# Substitutions in an antibody Fv against a putative BlaI family regulator

The target was a putative BlaI family transcriptional regulator from Actinomycetes. Its modelled binding site centred on a loop between two helices and extended onto neighbouring strands.

Target sequence: MASGGFGELESVVMDTVWSAAEPVSVRQVREVIAAERQIAYTTVMTTMDNLHRKGWLDRERQGKAYLYWPTLTREQYSAGQMRAALDAGGRAEDVLARFIETMTPAQSQRLREALRQRPRGIDHPDPHS

Starting Fv: VH: QVQLQESGPGLVKPSETLSLTCTVSGFSSKRLKIHWVRQAPGKGLEWLGVINNNGDTTYNTPFTSRLTISVDTSKNQFSLKLSSVTAADTAVYYCARFMDKDGGHWGQGTLVTVSS VL: EIVLTQSPDFQSVTPKEKVTITCRASQSVVSNLHWYQQKPDQSPKLLIKHASESYSGIPSRFSGSGSGTDFTLTINSLEAEDAATYYCQQTLGKPPTFGQGTKLEIK

The predicted pose of the binder on its target:
């Protein structure tokens, strides 16, 4: 599925896992979510298992339980969603122009700094060609 | 059994770059995640940053302009570079895994002194 | 960032006594709070993870409790080898943070 976005519970789980400083178990994710609403352990477990099967979480057995971590950072995921929107939109240059219009001055400054670090040119040849 | 060992020069001149290496052995997990922490003499623990085996990093905010953490996954080696050092950067530097199945694993630490 | 405040900063203790060290978080860390012991000239050693889970090989006199913002490390019968500095750490949020430390000395 190339459409962006997670289901509602998947989004909450991914947000929890992305926010954690260390890999987390189903129990730990459920404890975080349960601070805000009632949720069954098995519901969280099934959701995390599905996210693992879909490739959004990786895991490793540690004792009796799995520990999970994201396969992409939140920023990597978000950049992928931006790429998909750019590819699906009309003319890329026009889409980028509209996106830039939404930026705050701080965001513009950071974008300018990021572009300065990048090799010149829009055409980015295959480094193995 | 997981082992971590820091190495690098013990003395660095002010304004130069501090460079350290952390070698990890006995590790077979695909979730290798290495933190760098330092401790000035007589002071508490200060988190510097973290890197995973994909090279994704997060730095503590005061260090974002001076700190680079990197990994060579073929050697299980992690590097830390801290530029423009001052005497305030004198500390014991640790590499660590926080939450392992057998407890946290910290290197022995290496003292870096910033002095002329 | 989440600030961890330990109490006391320092305590002089007698062997066999019960010792209690507290850690208060500036916001809830649920149960993602860990305790380390650091002896002089050594690296930190994890004692308790996730508020109350100890590893095999950690002496049973060490226990942890609490959730949310208030956490306690208890040493039920202090031994001389327990003279060290103790740190709490949270890993719920980024960056992970440490408390300022509690130094225990033997009277």

The target loop ran from A20 to V24, flanked by helical W18 and S19 on one side and Q28, E31 and V32 on the other. The strands supplied D58, R59, E60, Q62 and W69, while T73 and Q76 completed the site.

All structures and outcomes here were predicted, and none rests on a binding measurement. Binder residues carry H: or L: for the heavy or light chain, target residues have no prefix, and numbering is sequential along each chain. Each step was compared with the baseline, the best design up to that point.

## Step 1: H:D100M

Methionine replaced H:D100, a CDR-H3 aspartate that only grazed Q62. The substitution was predicted to be damaging. The variant could not be placed reliably on the target, so its contacts offered no explanation.

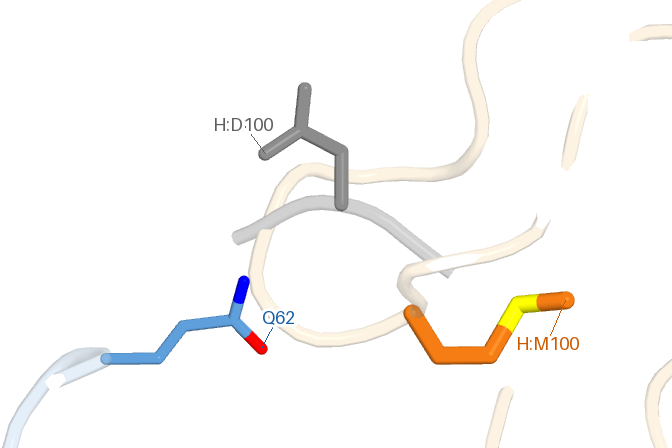
H:D100M near Q62, with the variant laid onto the earlier design's pose, the old side chain in gray, the new one in orange and the target in blue. The close-ups each come from a single predicted structure, whose polar contacts are dashed; the description keeps to bonds found in a majority of the models.

## Step 2: H:D100L

The same aspartate at the fringe of Q62 was changed to leucine. The modelled interface deteriorated, again leaving no dependable binding geometry. Two hydrophobic replacements faring alike suggested that a polar side chain suited this position, despite its minimal contact.

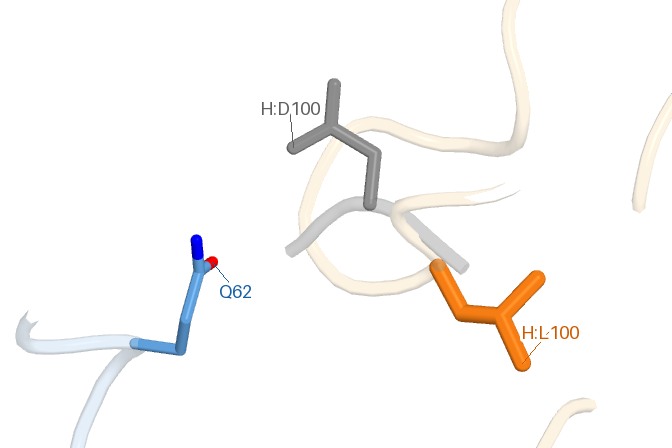
H:D100L beside target Q62.

## Step 3: H:R31K

In CDR-H1, lysine replaced an arginine that lay against P23 and W69 and formed a salt bridge with E60. This exchange was predicted to be damaging, and the variant's placement was uncertain. Because the positive charge was preserved, arginine's reach or its flat guanidinium group may have been what mattered.

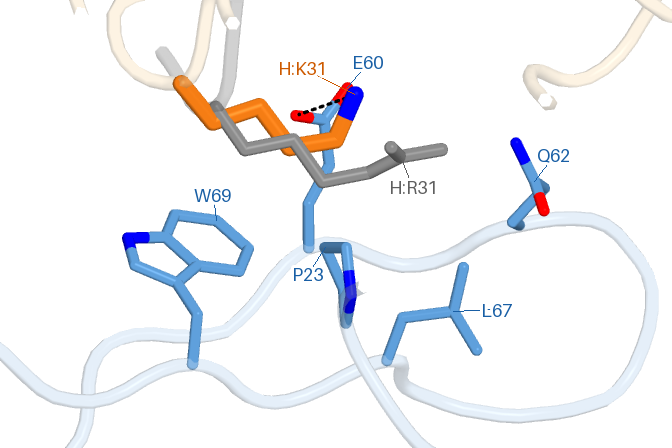
H:R31K among target P23, E60, Q62, L67 and W69.

## Step 4: H:F98H

H:F98 in CDR-H3, which rested against E22 of the target loop, became histidine. The modelled interface deteriorated. No trustworthy contacts could be assigned, although a smaller, more polar ring might have filled the space beside the glutamate less well.

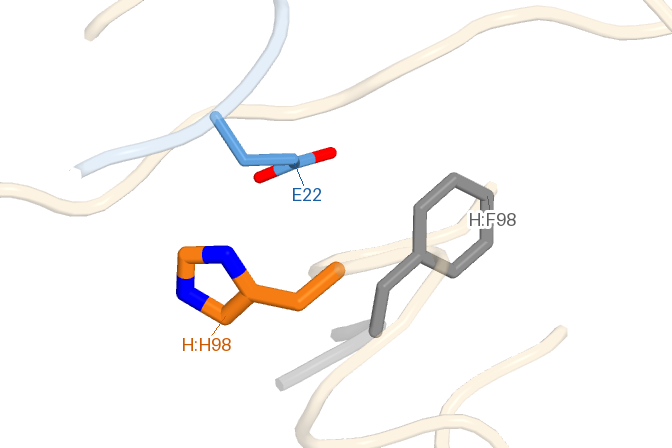
H:F98H beside target E22.

## Step 5: L:K94F

Phenylalanine took the place of a CDR-L3 lysine that hydrogen-bonded to the W18 backbone and lay along A20 and A21. The change was predicted to be damaging, so the starting design remained the baseline. No reliable complex emerged; possibly a rigid ring fitted poorly where a flexible chain had followed the loop.

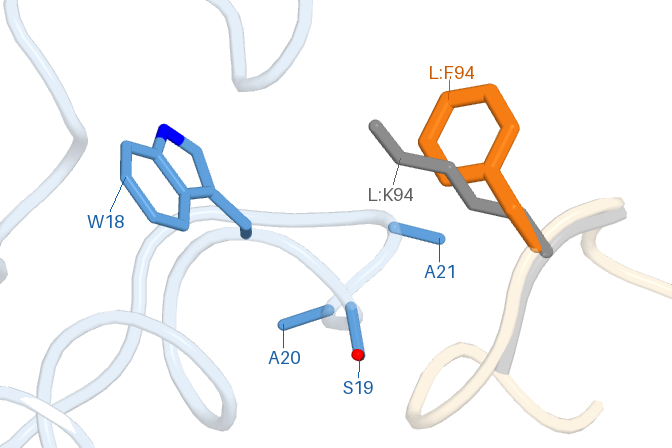
L:K94F with target W18, S19, A20 and A21.

## Step 6: L:G93Q

The adjacent CDR-L3 glycine, in faint contact with S19 and A21, was replaced by glutamine. The modelled interface improved greatly, and this variant became the baseline.

L:Q93 only brushed S19, A20 and A21, so its own contacts did not explain the gain. Glycine allows unusual backbone freedom, and replacing it may have steadied CDR-L3. Consistent with that idea, later baselines showed a backbone-to-backbone hydrogen bond between L:K94 and S19 that the starting design lacked.

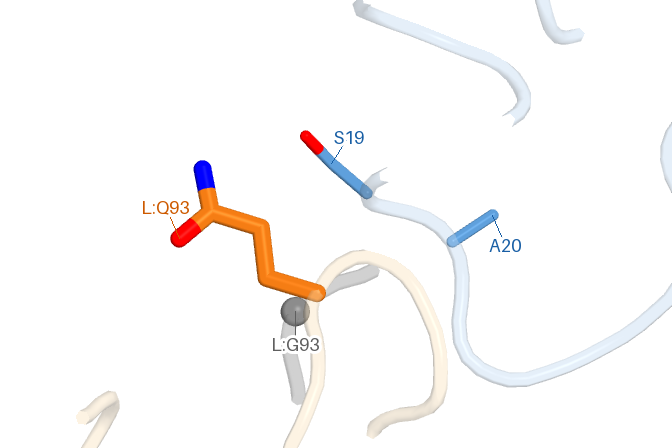
L:G93Q near target S19 and A20.

## Step 7: H:R31Y

Tyrosine was substituted for H:R31, which in this baseline still touched P23 and W69 but no longer formed the salt bridge with E60. The substitution was predicted to be advantageous and was carried forward with L:G93Q.

H:Y31 retained the packing against P23 and W69. Its neighbour H:K30 now rested on E60, hydrogen-bonded to it through its own backbone, and also bonded to the backbone of R59. Aromatic rings pair well with proline and tryptophan, and this one probably helped seat CDR-H1 along the target strand.

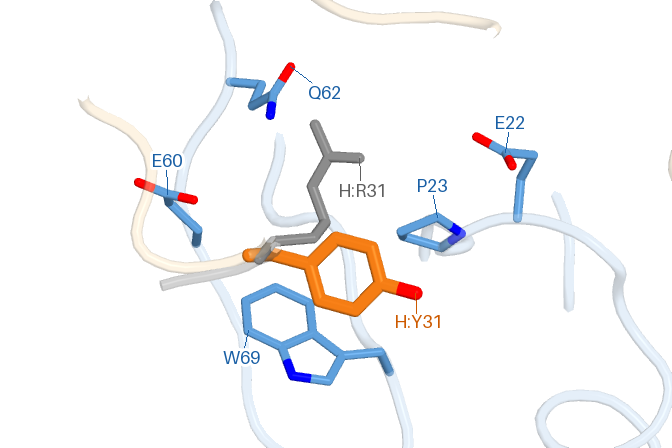
H:R31Y among target E22, P23, E60, Q62 and W69.

## Step 8: L:K94M

Methionine replaced L:K94, which hydrogen-bonded to the backbones of W18 and S19 and contacted A20 and A21. The change was predicted to be tolerated but offered no clear gain, so lysine stayed.

L:M94 kept the backbone bond to S19 and the packing against A21, while losing the W18 and A20 contacts. Lysine's charge thus appeared dispensable. A flexible, unbranched chain seemed to suit the position better than phenylalanine, though that ring had been tested on a different baseline.

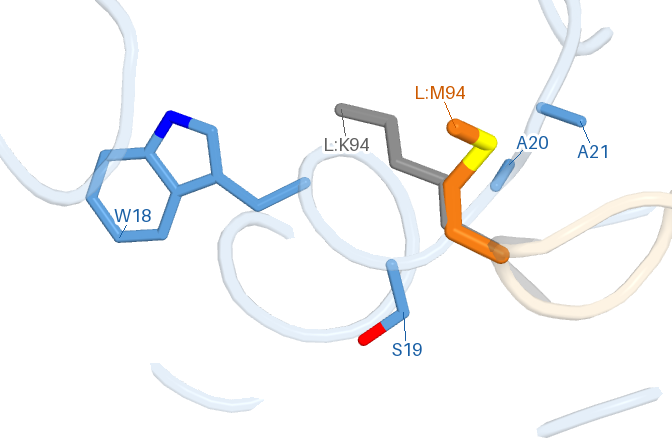
L:K94M with target W18, S19, A20 and A21.

## Step 9: L:S31Y

In CDR-L1, the serine that hydrogen-bonded to target E31 was enlarged to tyrosine. The modelled interface deteriorated. L:Y31 lay against Q28 and E31 and bonded to the Q28 backbone, but the hydrogen bond to E31 was gone. The extra surface apparently did not compensate for losing a small, well-placed hydroxyl.

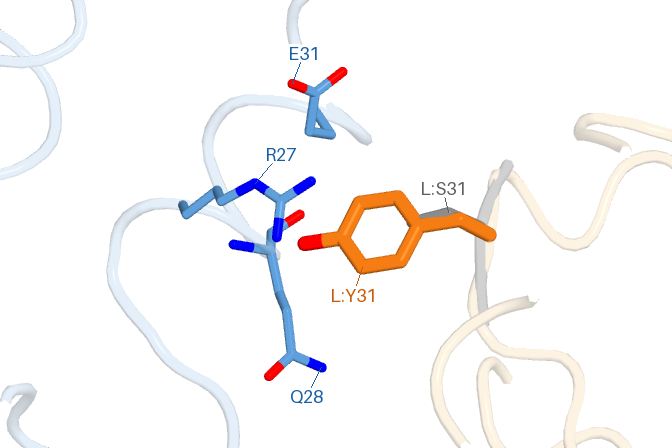
L:S31Y beside target R27, Q28 and E31.

## Step 10: H:D100I

Isoleucine was introduced at H:D100, still only marginally in touch with Q62. Like methionine and leucine before it, it was predicted to be damaging.

H:I100 made no consistent target contact. Elsewhere, L:N32 gained a hydrogen bond to Q28, and L:V30 lost its packing against V32. All three replacements may have left a hydrophobic group without a partner, or disturbed a CDR-H3 shape that aspartate supported.

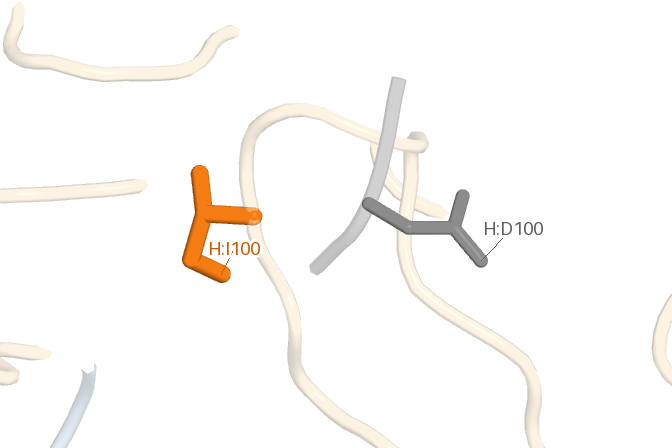
H:D100I, with the old binder laid onto the new pose and no target residue close enough to be drawn.

## Step 11: H:D56N

H:D56 in CDR-H2, which contacted T73 and hydrogen-bonded to Q76, became asparagine. The modelled interface was essentially unchanged, and the baseline was retained. Both interactions survived, suggesting that they depended on size and hydrogen-bonding ability more than on negative charge.

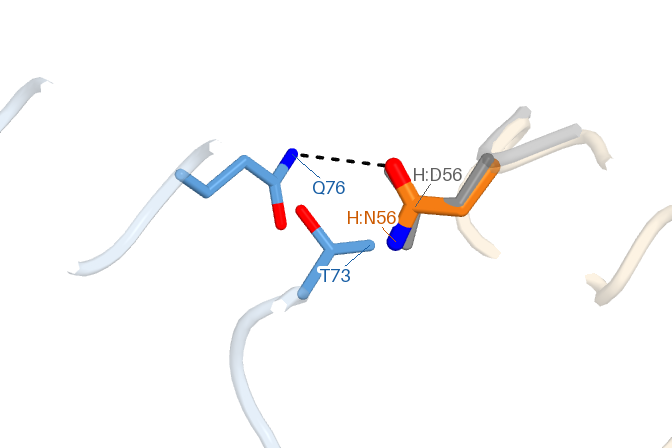
H:D56N with target T73 and Q76.

## Step 12: H:Y31K

Lysine replaced the CDR-H1 tyrosine resting on P23 and W69. The modelled interface deteriorated sharply.

H:K31 touched P23, E60 and W69, but H:K30 lost the interactions with R59 and E60 that had arrived with tyrosine. The predicted order at this position was therefore tyrosine, arginine, then lysine. A broad, flat side chain seemed more valuable than positive charge, even beside an acidic target residue.

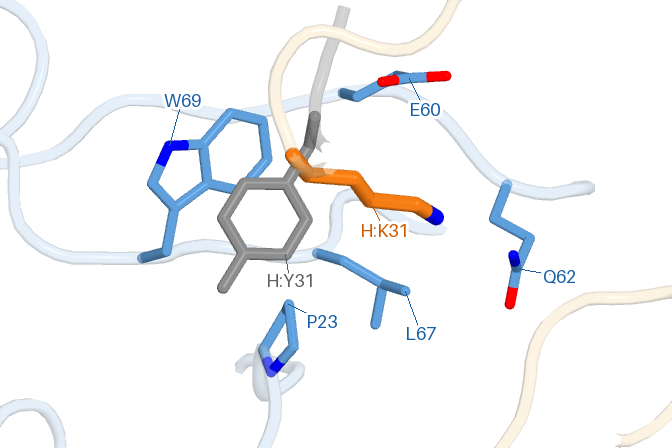
H:Y31K among target P23, E60, Q62, L67 and W69.

## Step 13: L:N32F

L:N32, a CDR-L1 asparagine that scarcely reached Q28, was exchanged for phenylalanine. Predicted to be advantageous, this substitution joined the baseline.

The ring settled against V24, Q28 and V32, although a salt bridge between L:E53 and R27 was lost. Covering the two nonpolar valines probably outweighed that loss. Unlike the neighbouring serine in step 9, the asparagine had no hydrogen bond with the target to give up.

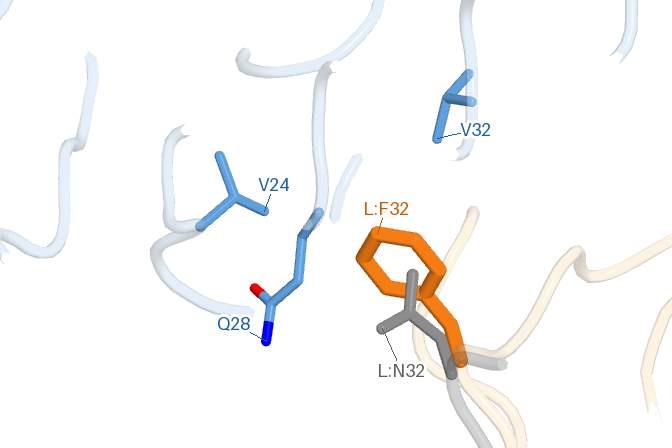
L:N32F with target V24, Q28 and V32.

## Step 14: H:M99L

Leucine replaced a CDR-H3 methionine that lightly touched E22. The exchange was predicted to be tolerated, with no clear benefit, and was not kept. H:L99 packed against E22, and the salt bridge from L:E53 to R27 returned. Either hydrophobic side chain seemed adequate, and the restored ion pair apparently contributed little.

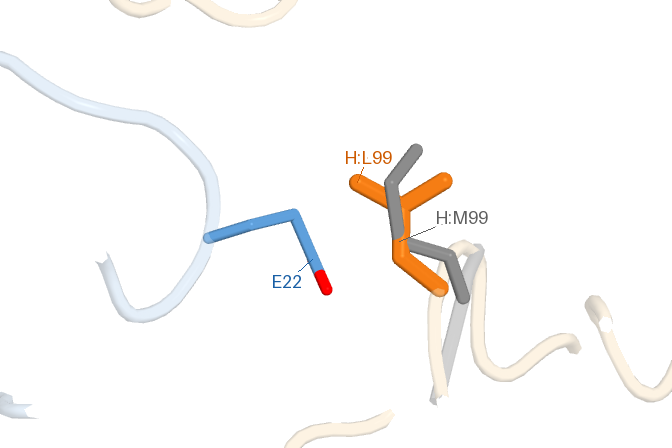
H:M99L beside target E22.

## Step 15: H:K101E

Glutamate reversed the charge of H:K101 in CDR-H3, which by now only skimmed Q62. The modelled interface held about level, and the baseline stood. H:E101 lay against Q62 and hydrogen-bonded to the G63 backbone, while L:Q93 gained packing against S19. The cost of removing water from these polar groups may have offset the added contacts.

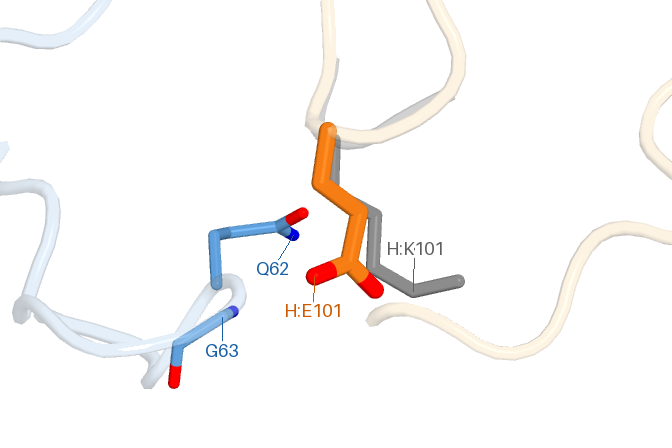
H:K101E near target Q62 and G63.

## The resulting design

The best design was the variant from step 13, carrying L:G93Q, H:R31Y and L:N32F. Its modelled interface was greatly improved over that of the starting Fv and was predicted with confidence.

Final Fv: VH: QVQLQESGPGLVKPSETLSLTCTVSGFSSKYLKIHWVRQAPGKGLEWLGVINNNGDTTYNTPFTSRLTISVDTSKNQFSLKLSSVTAADTAVYYCARFMDKDGGHWGQGTLVTVSS VL: EIVLTQSPDFQSVTPKEKVTITCRASQSVVSFLHWYQQKPDQSPKLLIKHASESYSGIPSRFSGSGSGTDFTLTINSLEAEDAATYYCQQTLQKPPTFGQGTKLEIK

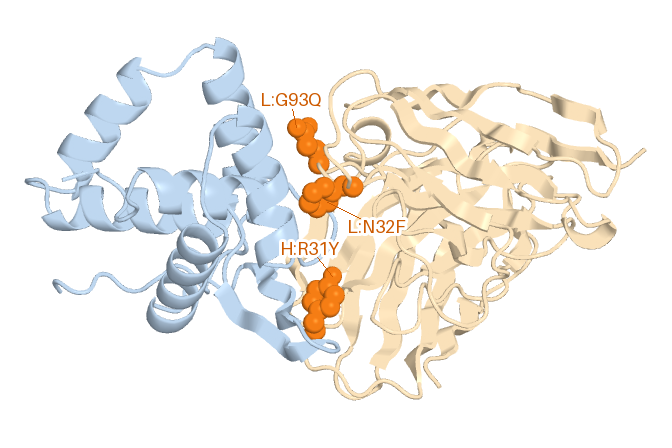
The whole final complex, with the target in pale blue, the binder in pale orange and the side chains that differ from the start as orange spheres.

## What the predictions favored

At the central loop, the favored design relied heavily on the target's backbone, with hydrogen bonds from H:K33 and L:T91 to A21 and from L:K94 to W18 and S19. L:P96 rested on A21, while H:H35 bonded to E22 and H:F98 packed against it. Of these positions, only H:98 and L:94 were varied. The predictions preferred phenylalanine to histidine at H:98, accepted lysine or methionine at L:94, and strongly preferred glutamine to glycine at the adjacent L:93.

On either side of the loop, they favored aromatic rings on nonpolar surfaces: tyrosine at H:31 against P23 and W69, with H:K30 engaging the D58 to E60 strand, and phenylalanine at L:32 against V24 and V32. Compact polar residues suited the other sites, namely serine at L:31 facing E31, aspartate or asparagine at H:56 facing Q76, and aspartate at H:100.

The predictions argued against lysine at H:31, hydrophobic side chains at H:100, tyrosine at L:31 and phenylalanine at L:94. Added bulk was best placed where it covered nonpolar target surface without displacing a useful hydrogen bond.